# Reshaping a minibinder's interface with a YubB ferredoxin-like domain

The surface this binder covers, on a YubB ferredoxin-like domain-containing protein from Brevibacillus, is a patch of helices and loops rich in aromatic and acidic side chains. The 70-residue minibinder lays its fourth helix across the patch, while its first and third helices and a loop touch the edges.

Target sequence: MAEELLYFTCKINNNDSFNELKSLFNKLKTAKEAGKLHDGDYVLWKSFFTEEKWSKFWNPSQQELDEYWSLYYSLPAEERDTDPRLNVPWDFESWLDAIASAEYTLVSCESVDQNLGRLEYDAWAFPYGSADTLRFLLRVFDCDIIEEETGYRK

Starting binder: RSRALREQLRMARAVQLLRAGEEDEIDFDAVFDEDGPVPEDPPDLADLYEASAPTLQPLFFMYSQLRRRR

Backbone model:
Amino acid sequence: MAEELLYFTCKINNNDSFNELKSLFNKLKTAKEAGKLHDGDYVLWKSFFTEEKWSKFWNPSQQELDEYWSLYYSLPAEERDTDPRLNVPWDFESWLDAIASAEYTLVSCESVDQNLGRLEYDAWAFPYGSADTLRFLLRVFDCDIIEEETGYRK
Amino acid sequence: RSRALREQLRMARAVQLLRAGEEDEIDFDAVFDEDGPVPEDPPDLADLYEASAPTLQPLFFMYSQLRRRR
Repeated sequence: MAEELLYFTCKINNNDSFNELKSLFNKLKTAKEAGKLHDGDYVLWKSFFTEEKWSKFWNPSQQELDEYWSLYYSLPAEERDTDPRLNVPWDFESWLDAIASAEYTLVSCESVDQNLGRLEYDAWAFPYGSADTLRFLLRVFDCDIIEEETGYRK
Repeated sequence: RSRALREQLRMARAVQLLRAGEEDEIDFDAVFDEDGPVPEDPPDLADLYEASAPTLQPLFFMYSQLRRRR
């Protein structure tokens, strides 16, 4: 019962990066369907990223991590969502965990026209936070998102 | 097999606690366990649907940190 797929449409800025993304997407799809993404083999999944793409994840030093949590807990709870000093990229482990936990299946990631790509997924429940993980995935692979349909309730 | 609704209710509870500054009350074992208990007084799912990445990302960070300490 997947009459309405959720999706991102993106501009492909680097075809080699998009081909790498397609390969990774299919590995994620297969592993998630098999329930193996929860195994947390971060070394394995990290190996699919070039150093340049890896550098886009948040890799804080201990000092940077301590500063983040110090700031986080110093703020009133209602300000934590909007303070730009807390606007950090996903760290790798949290990113992978969020994809593994999300209540959707990954469907396809294909070029659909010249420099146009499309990532489709099928949510059977609210994909809390995991739409942003897919948005981040596209950005890591140098895709500019131009349209998205990520609201389950729509 | 956990129901999608059960997982949504557990996550909505975590978001509710986080927004109230009561993150130390979050039962992470329950939130990210498919077989975890459902909250007795379930929160309004609207809290979850309105949550943005700045709310949910730190939740996953906290979970990751707790697992490493274990």

All structures here are computer models, and all effects on binding are predicted from them, not measured. Each mutant carries edits to the binder, made on the best design so far and compared with it.

## The fourth helix and its flanks

The mutant with p.Arg19Ile and p.Leu56Ser is predicted to be a far worse binder than the starting design. Binder Arg19 only grazes target Ala77 and Asp81, while binder Leu56 rests on target Gly129. A small, polar serine may cover that glycine poorly, but the mutant has no reliable pose, and neither edit can be blamed alone.

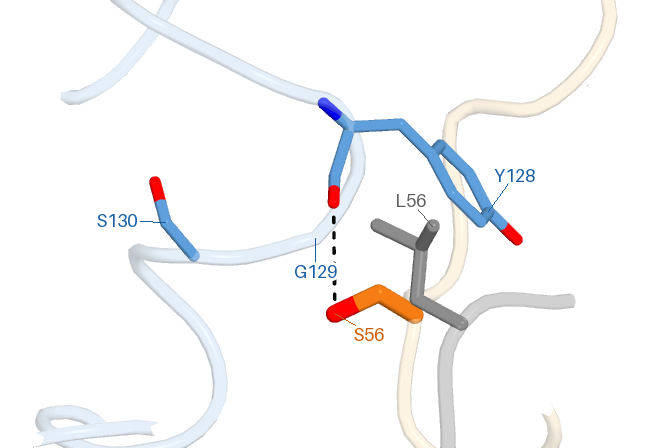
The site of p.Leu56Ser, with the old side chain in gray, the new one in orange, and target Tyr128, Gly129 and Ser130 in blue. Here and below, any dashes link polar atoms that lie close in one sampled model; the discussion ignores those that don't recur across predictions.

As long as p.Gln57Ala is included, the binder is expected to underperform the starting design. Binder Gln57 hydrogen-bonds to the backbone of target Val88 and Pro89 and lies against target Trp90. Alanine has neither the reach nor the amide for this, which probably explains why the model cannot place the mutant with confidence.

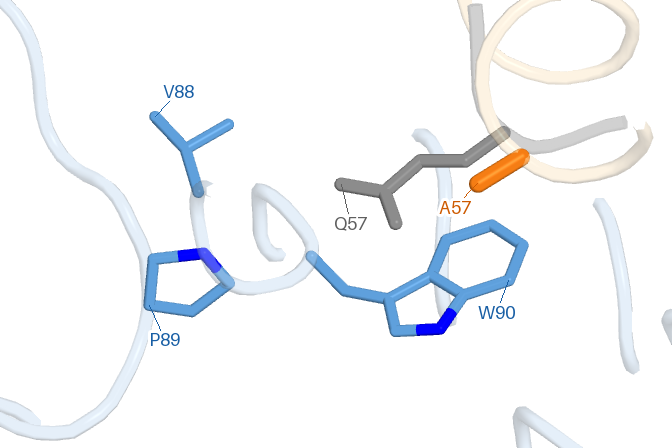
The edit p.Gln57Ala beside target Val88, Pro89 and Trp90.

Together, p.Thr55Arg, p.Gln57Phe and p.Phe60Gln render the binder far less potent in the prediction. They remove the hydrogen bond from binder Thr55 to target Asp81, the amide of binder Gln57, and the ring that binder Phe60 lays on target Ser94, Asp97, Ala98 and Ser101. No dependable pose emerges, and any of these losses could matter.

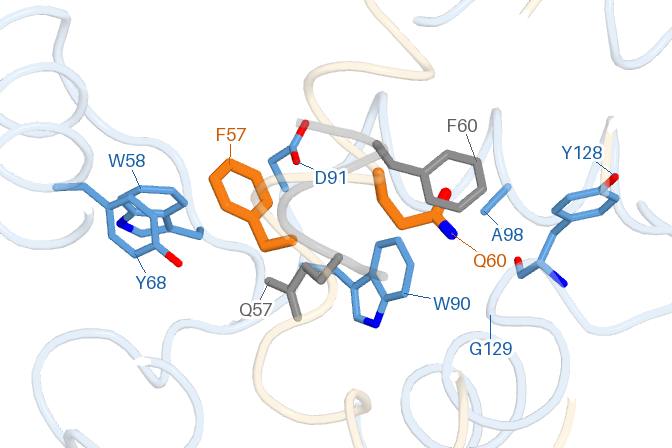
The edits p.Gln57Phe and p.Phe60Gln among target Trp58, Trp90, Asp91 and Ala98.

Following p.Glu7Gly, p.Met11Gly and p.Leu18Pro, predicted binding is greatly reduced. These first-helix residues offer the target little: binder Glu7 sits near the like-charged target Glu103, and the others touch faintly at most. Glycine and proline both destabilize helices, so damage to the binder's fold may explain the lack of a settled pose.

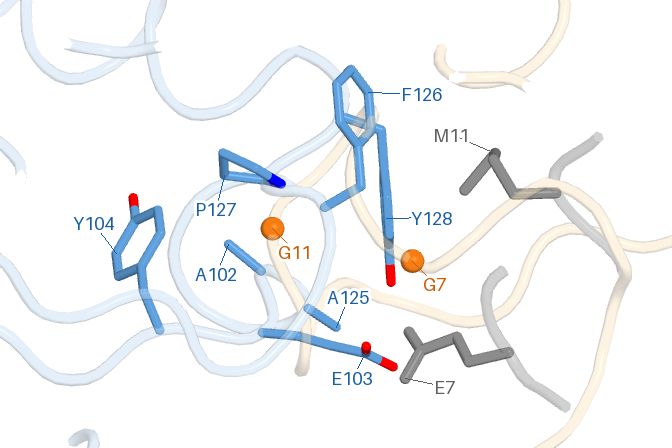
The edits p.Glu7Gly and p.Met11Gly, laid onto the earlier pose near target Glu103, Phe126 and Tyr128.

## Around target Asp81

The mutant with p.Ala53Pro and p.Pro58Arg is predicted to be a better binder than the starting design, and both edits are carried forward. Binder Pro53 rests on target Asp132, as the alanine does. Binder Arg58 keeps the proline's contact with target Tyr72 and adds a hydrogen bond to target Tyr68 and a salt bridge to target Asp81. A long, positive side chain seems to suit this aromatic, acidic spot, and proline generally fits a helix's start better than its interior.

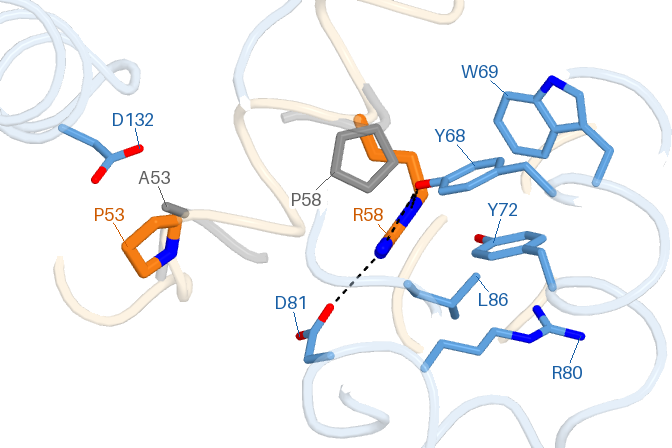
The edits p.Pro58Arg and p.Ala53Pro with target Tyr68, Tyr72, Asp81 and Asp132.

With p.Ala4Arg and p.Ser52Ile included, the binder is expected to trail the best design so far. Binder Arg4 reaches target Trp124, but binder Ile52 gives up serine's hydrogen bond to target Asp81. The pose also shifts, separating binder Glu23 from target Tyr73, so the new contacts apparently fail to repay the losses.

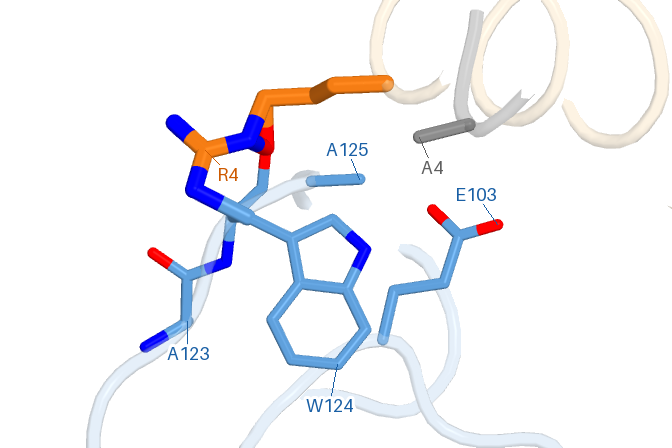
The edit p.Ala4Arg near target Glu103, Trp124 and Ala125.

## The aromatic center

The edits p.Asp47Ala, p.Phe60Tyr and p.Ser64Val are predicted to make the binder more potent, and all three are kept. Binder Tyr60 preserves the ring's packing against target Trp90, Ser94, Asp97 and Ala98, and now hydrogen-bonds to target Ser101. Binder Val64 settles against target Glu93 and Ser94, which the serine only brushes. Binder position 47 makes no lasting contact either way.

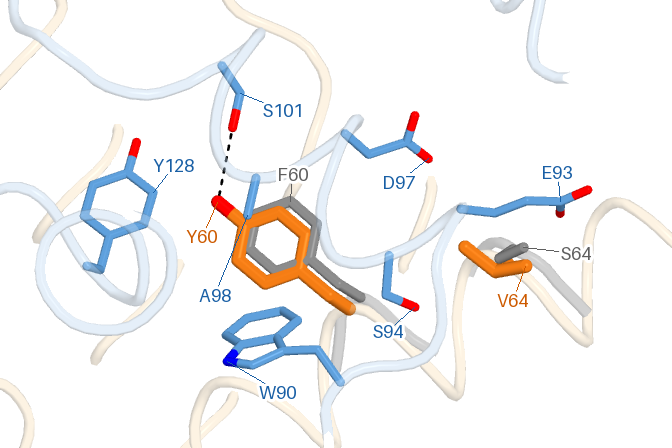
The edits p.Phe60Tyr and p.Ser64Val against target Trp90, Glu93, Ser94 and Ser101.

Following the reversions p.Pro53Ala and p.Val64Ser, computed binding is about the same, and the best design so far stays unchanged. Binder Ala53 still meets target Asp132, and binder Ser64 trades packing for a hydrogen bond to target Glu93. This suggests that the earlier gains owe more to binder Arg58, and to binder Tyr60 or Ala47.

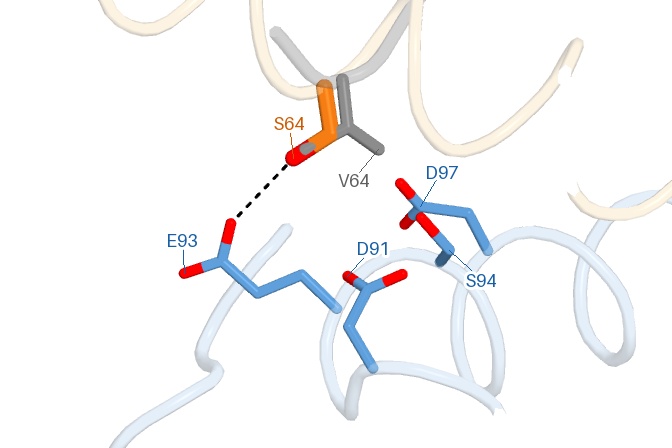
The edit p.Val64Ser beside target Glu93, Ser94 and Asp97.

The p.Phe61Met mutant is modelled as a far worse binder than the best design so far. Binder Phe61 nestles among target Trp58, Leu65, Trp69 and Asp91, and its backbone hydrogen-bonds to target Ser94. Methionine touches target Trp58, Tyr68 and Trp69, but in a different pose. A flexible chain is probably a poor substitute for a flat ring among these tryptophans.

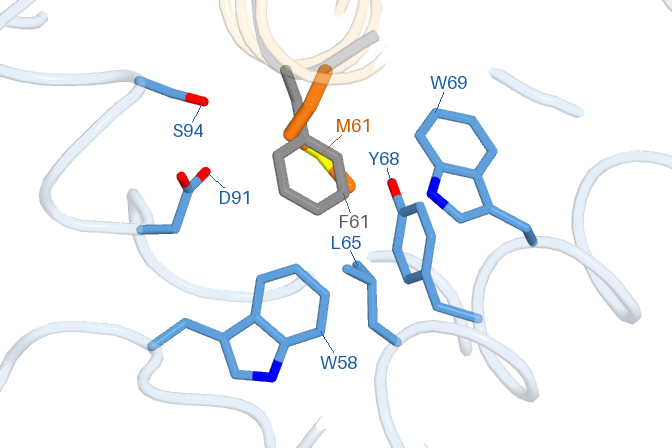
The edit p.Phe61Met among target Trp58, Leu65, Tyr68 and Trp69.

## The binder's loop and the target's loops

As long as p.Glu23Lys and p.Leu56Ile are both present, the binder is expected to fall far behind the best design so far. Binder Glu23 hydrogen-bonds to target Tyr73 and forms a salt bridge with target Arg80, which lysine would likely repel. Binder Leu56 lies on target Tyr128 and Gly129. The mutant's placement is uncertain, and this result alone cannot separate the edits.

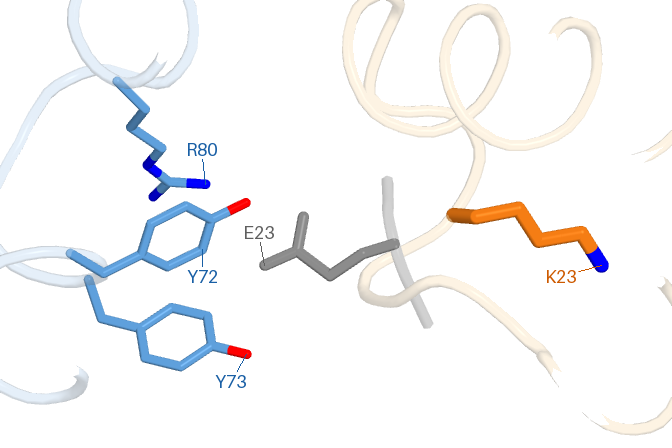
The edit p.Glu23Lys, laid onto the earlier pose beside target Tyr72, Tyr73 and Arg80.

Combining p.Thr55Lys, p.Gln57Tyr and p.Gln65Trp leaves the binder far less potent in the model. Larger side chains replace the hydrogen-bonding binder Thr55 and Gln57, along with binder Gln65, which skims target Leu65. Crowding and lost hydrogen bonds are plausible causes, though there is no trustworthy pose to check.

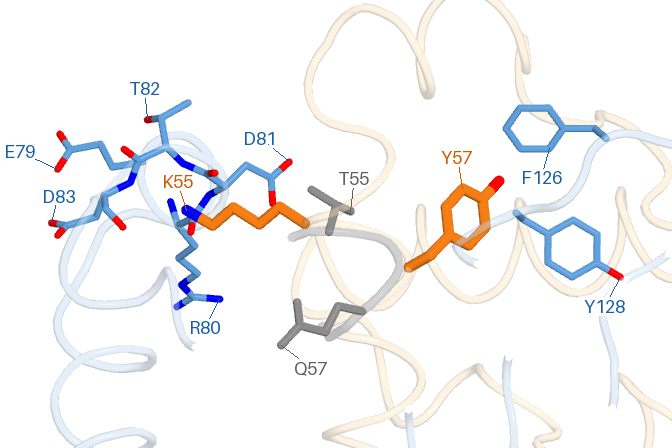
The edits p.Gln57Tyr and p.Thr55Lys, laid onto the earlier pose with target Arg80, Asp81, Phe126 and Tyr128.

Following p.Glu23Trp, p.Pro54Thr and p.Arg67Tyr, predicted binding drops sharply. Binder Trp23 still touches target Tyr73 but cannot form the salt bridge to target Arg80, and binder Thr54 adds only glancing contacts. Binder Tyr67 loses arginine's hydrogen bond to target Tyr42 and salt bridge to target Asp97. Binder Arg68 also parts from target Glu93, so lost charge pairing is a likely cause.

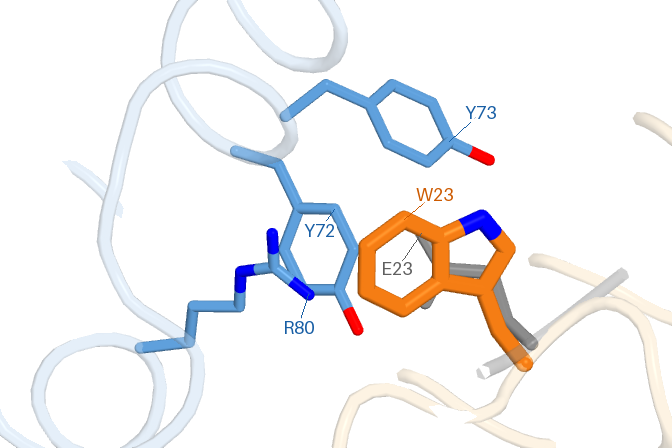
The edit p.Glu23Trp beside target Tyr72, Tyr73 and Arg80.

The mutant with p.Leu48Ile, p.Tyr49Glu and p.Gln57Tyr is computed to be a far worse binder. Binder position 48 remains marginal, while binder Glu49 loses tyrosine's packing on target Phe126 and Tyr152. Binder Tyr57 looks well connected, meeting target Trp58, Trp90 and Ser94 and hydrogen-bonding to target Asp91. Yet it abandons the backbone of target Val88 and Pro89, and binder Arg58 loses its salt bridge. New contacts need not make up for those they displace.

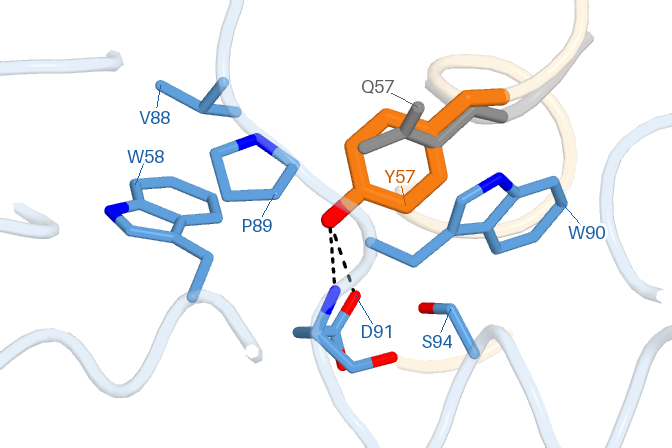
The edit p.Gln57Tyr among target Trp58, Val88, Pro89, Trp90 and Asp91.

With p.Leu56Ile alone, the binder is expected to outbind the best design so far, and the edit is carried forward. Isoleucine covers target Tyr128 and Gly129 just as leucine does, so the contacts do not explain the gain. The result does point to p.Glu23Lys as the harmful member of the earlier pair.

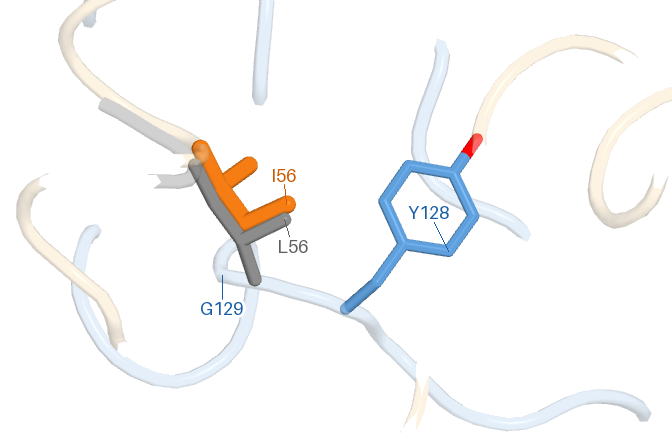
The edit p.Leu56Ile against target Tyr128 and Gly129.

The edits p.Gln57Met and p.Arg68Asn are predicted to render the binder less potent. Binder Met57 stays against target Trp90 but lacks the amide that grips the target's backbone. Binder Asn68 meets target Glu93 with a hydrogen bond in place of a salt bridge, and binder Arg58 loses its pairing with target Asp81. Either edit could be responsible.

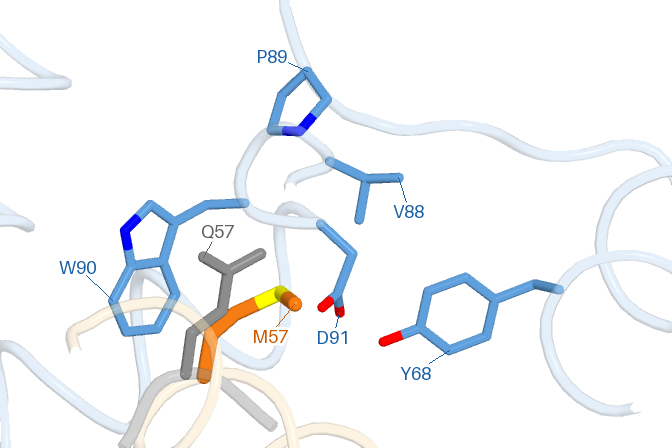
The edit p.Gln57Met beside target Val88, Pro89 and Trp90.

## From the center to the rim

Following p.Leu48Met and p.Phe61Pro, modelled binding is severely reduced, and no convincing pose remains. Binder Leu48 rests on target Tyr128, and binder Phe61 sits among the target's tryptophans. Proline removes that ring and probably distorts the fourth helix, making it the likelier cause, although it is not tested alone.

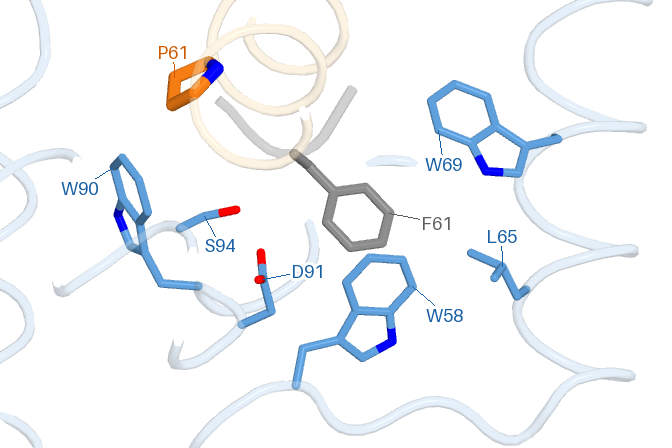
The edit p.Phe61Pro, laid onto the earlier pose among target Trp58, Leu65, Trp69 and Trp90.

The mutant with p.Glu7Ser and p.Glu50Asn is predicted to be a better binder, and both edits are kept. Binder Glu7 hydrogen-bonds to target Tyr128 but presses against the negative target Glu103, which serine scarcely reaches. Binder position 50 has no persistent contact before or after. Both edits remove negative charge, which may ease repulsion from this acidic surface.

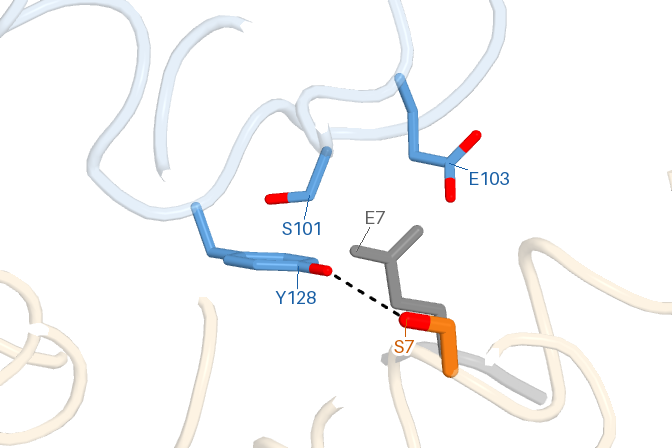
The edit p.Glu7Ser near target Ser101, Glu103 and Tyr128.

## The whole interface

This last mutant is the best design overall, with a confidently modelled interface and far better predicted binding than the start. It carries p.Glu7Ser, p.Asp47Ala, p.Glu50Asn, p.Ala53Pro, p.Leu56Ile, p.Pro58Arg, p.Phe60Tyr and p.Ser64Val.

Final binder: RSRALRSQLRMARAVQLLRAGEEDEIDFDAVFDEDGPVPEDPPDLAALYNASPPTIQRLYFMYVQLRRRR

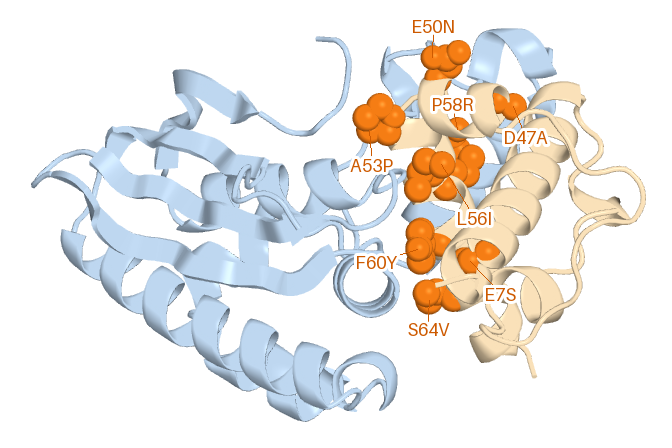
The final complex, with the target in pale blue, the binder in pale orange, and side chains that differ from the start as orange spheres.

The predictions favor a binder anchored by its fourth helix. Single edits give the clearest evidence, supporting binder Gln57 against the target's loop backbone, binder Phe61 among the tryptophans, and binder Ile56 over target Gly129. Combined edits suggest binder Arg58 for target Asp81 and binder Tyr60 for target Ser101, while binder positions 53 and 64 appear more forgiving.

Around that core, the predictions favor complementary charges: binder Glu23 facing target Arg80, binder Arg67 and Arg68 facing target Asp97 and Glu93, and probably a neutral residue near target Glu103. They argue against reversing the charge at binder position 23, replacing the amide at 57 or the ring at 61, and, less directly, putting glycine or proline inside the binder's helices.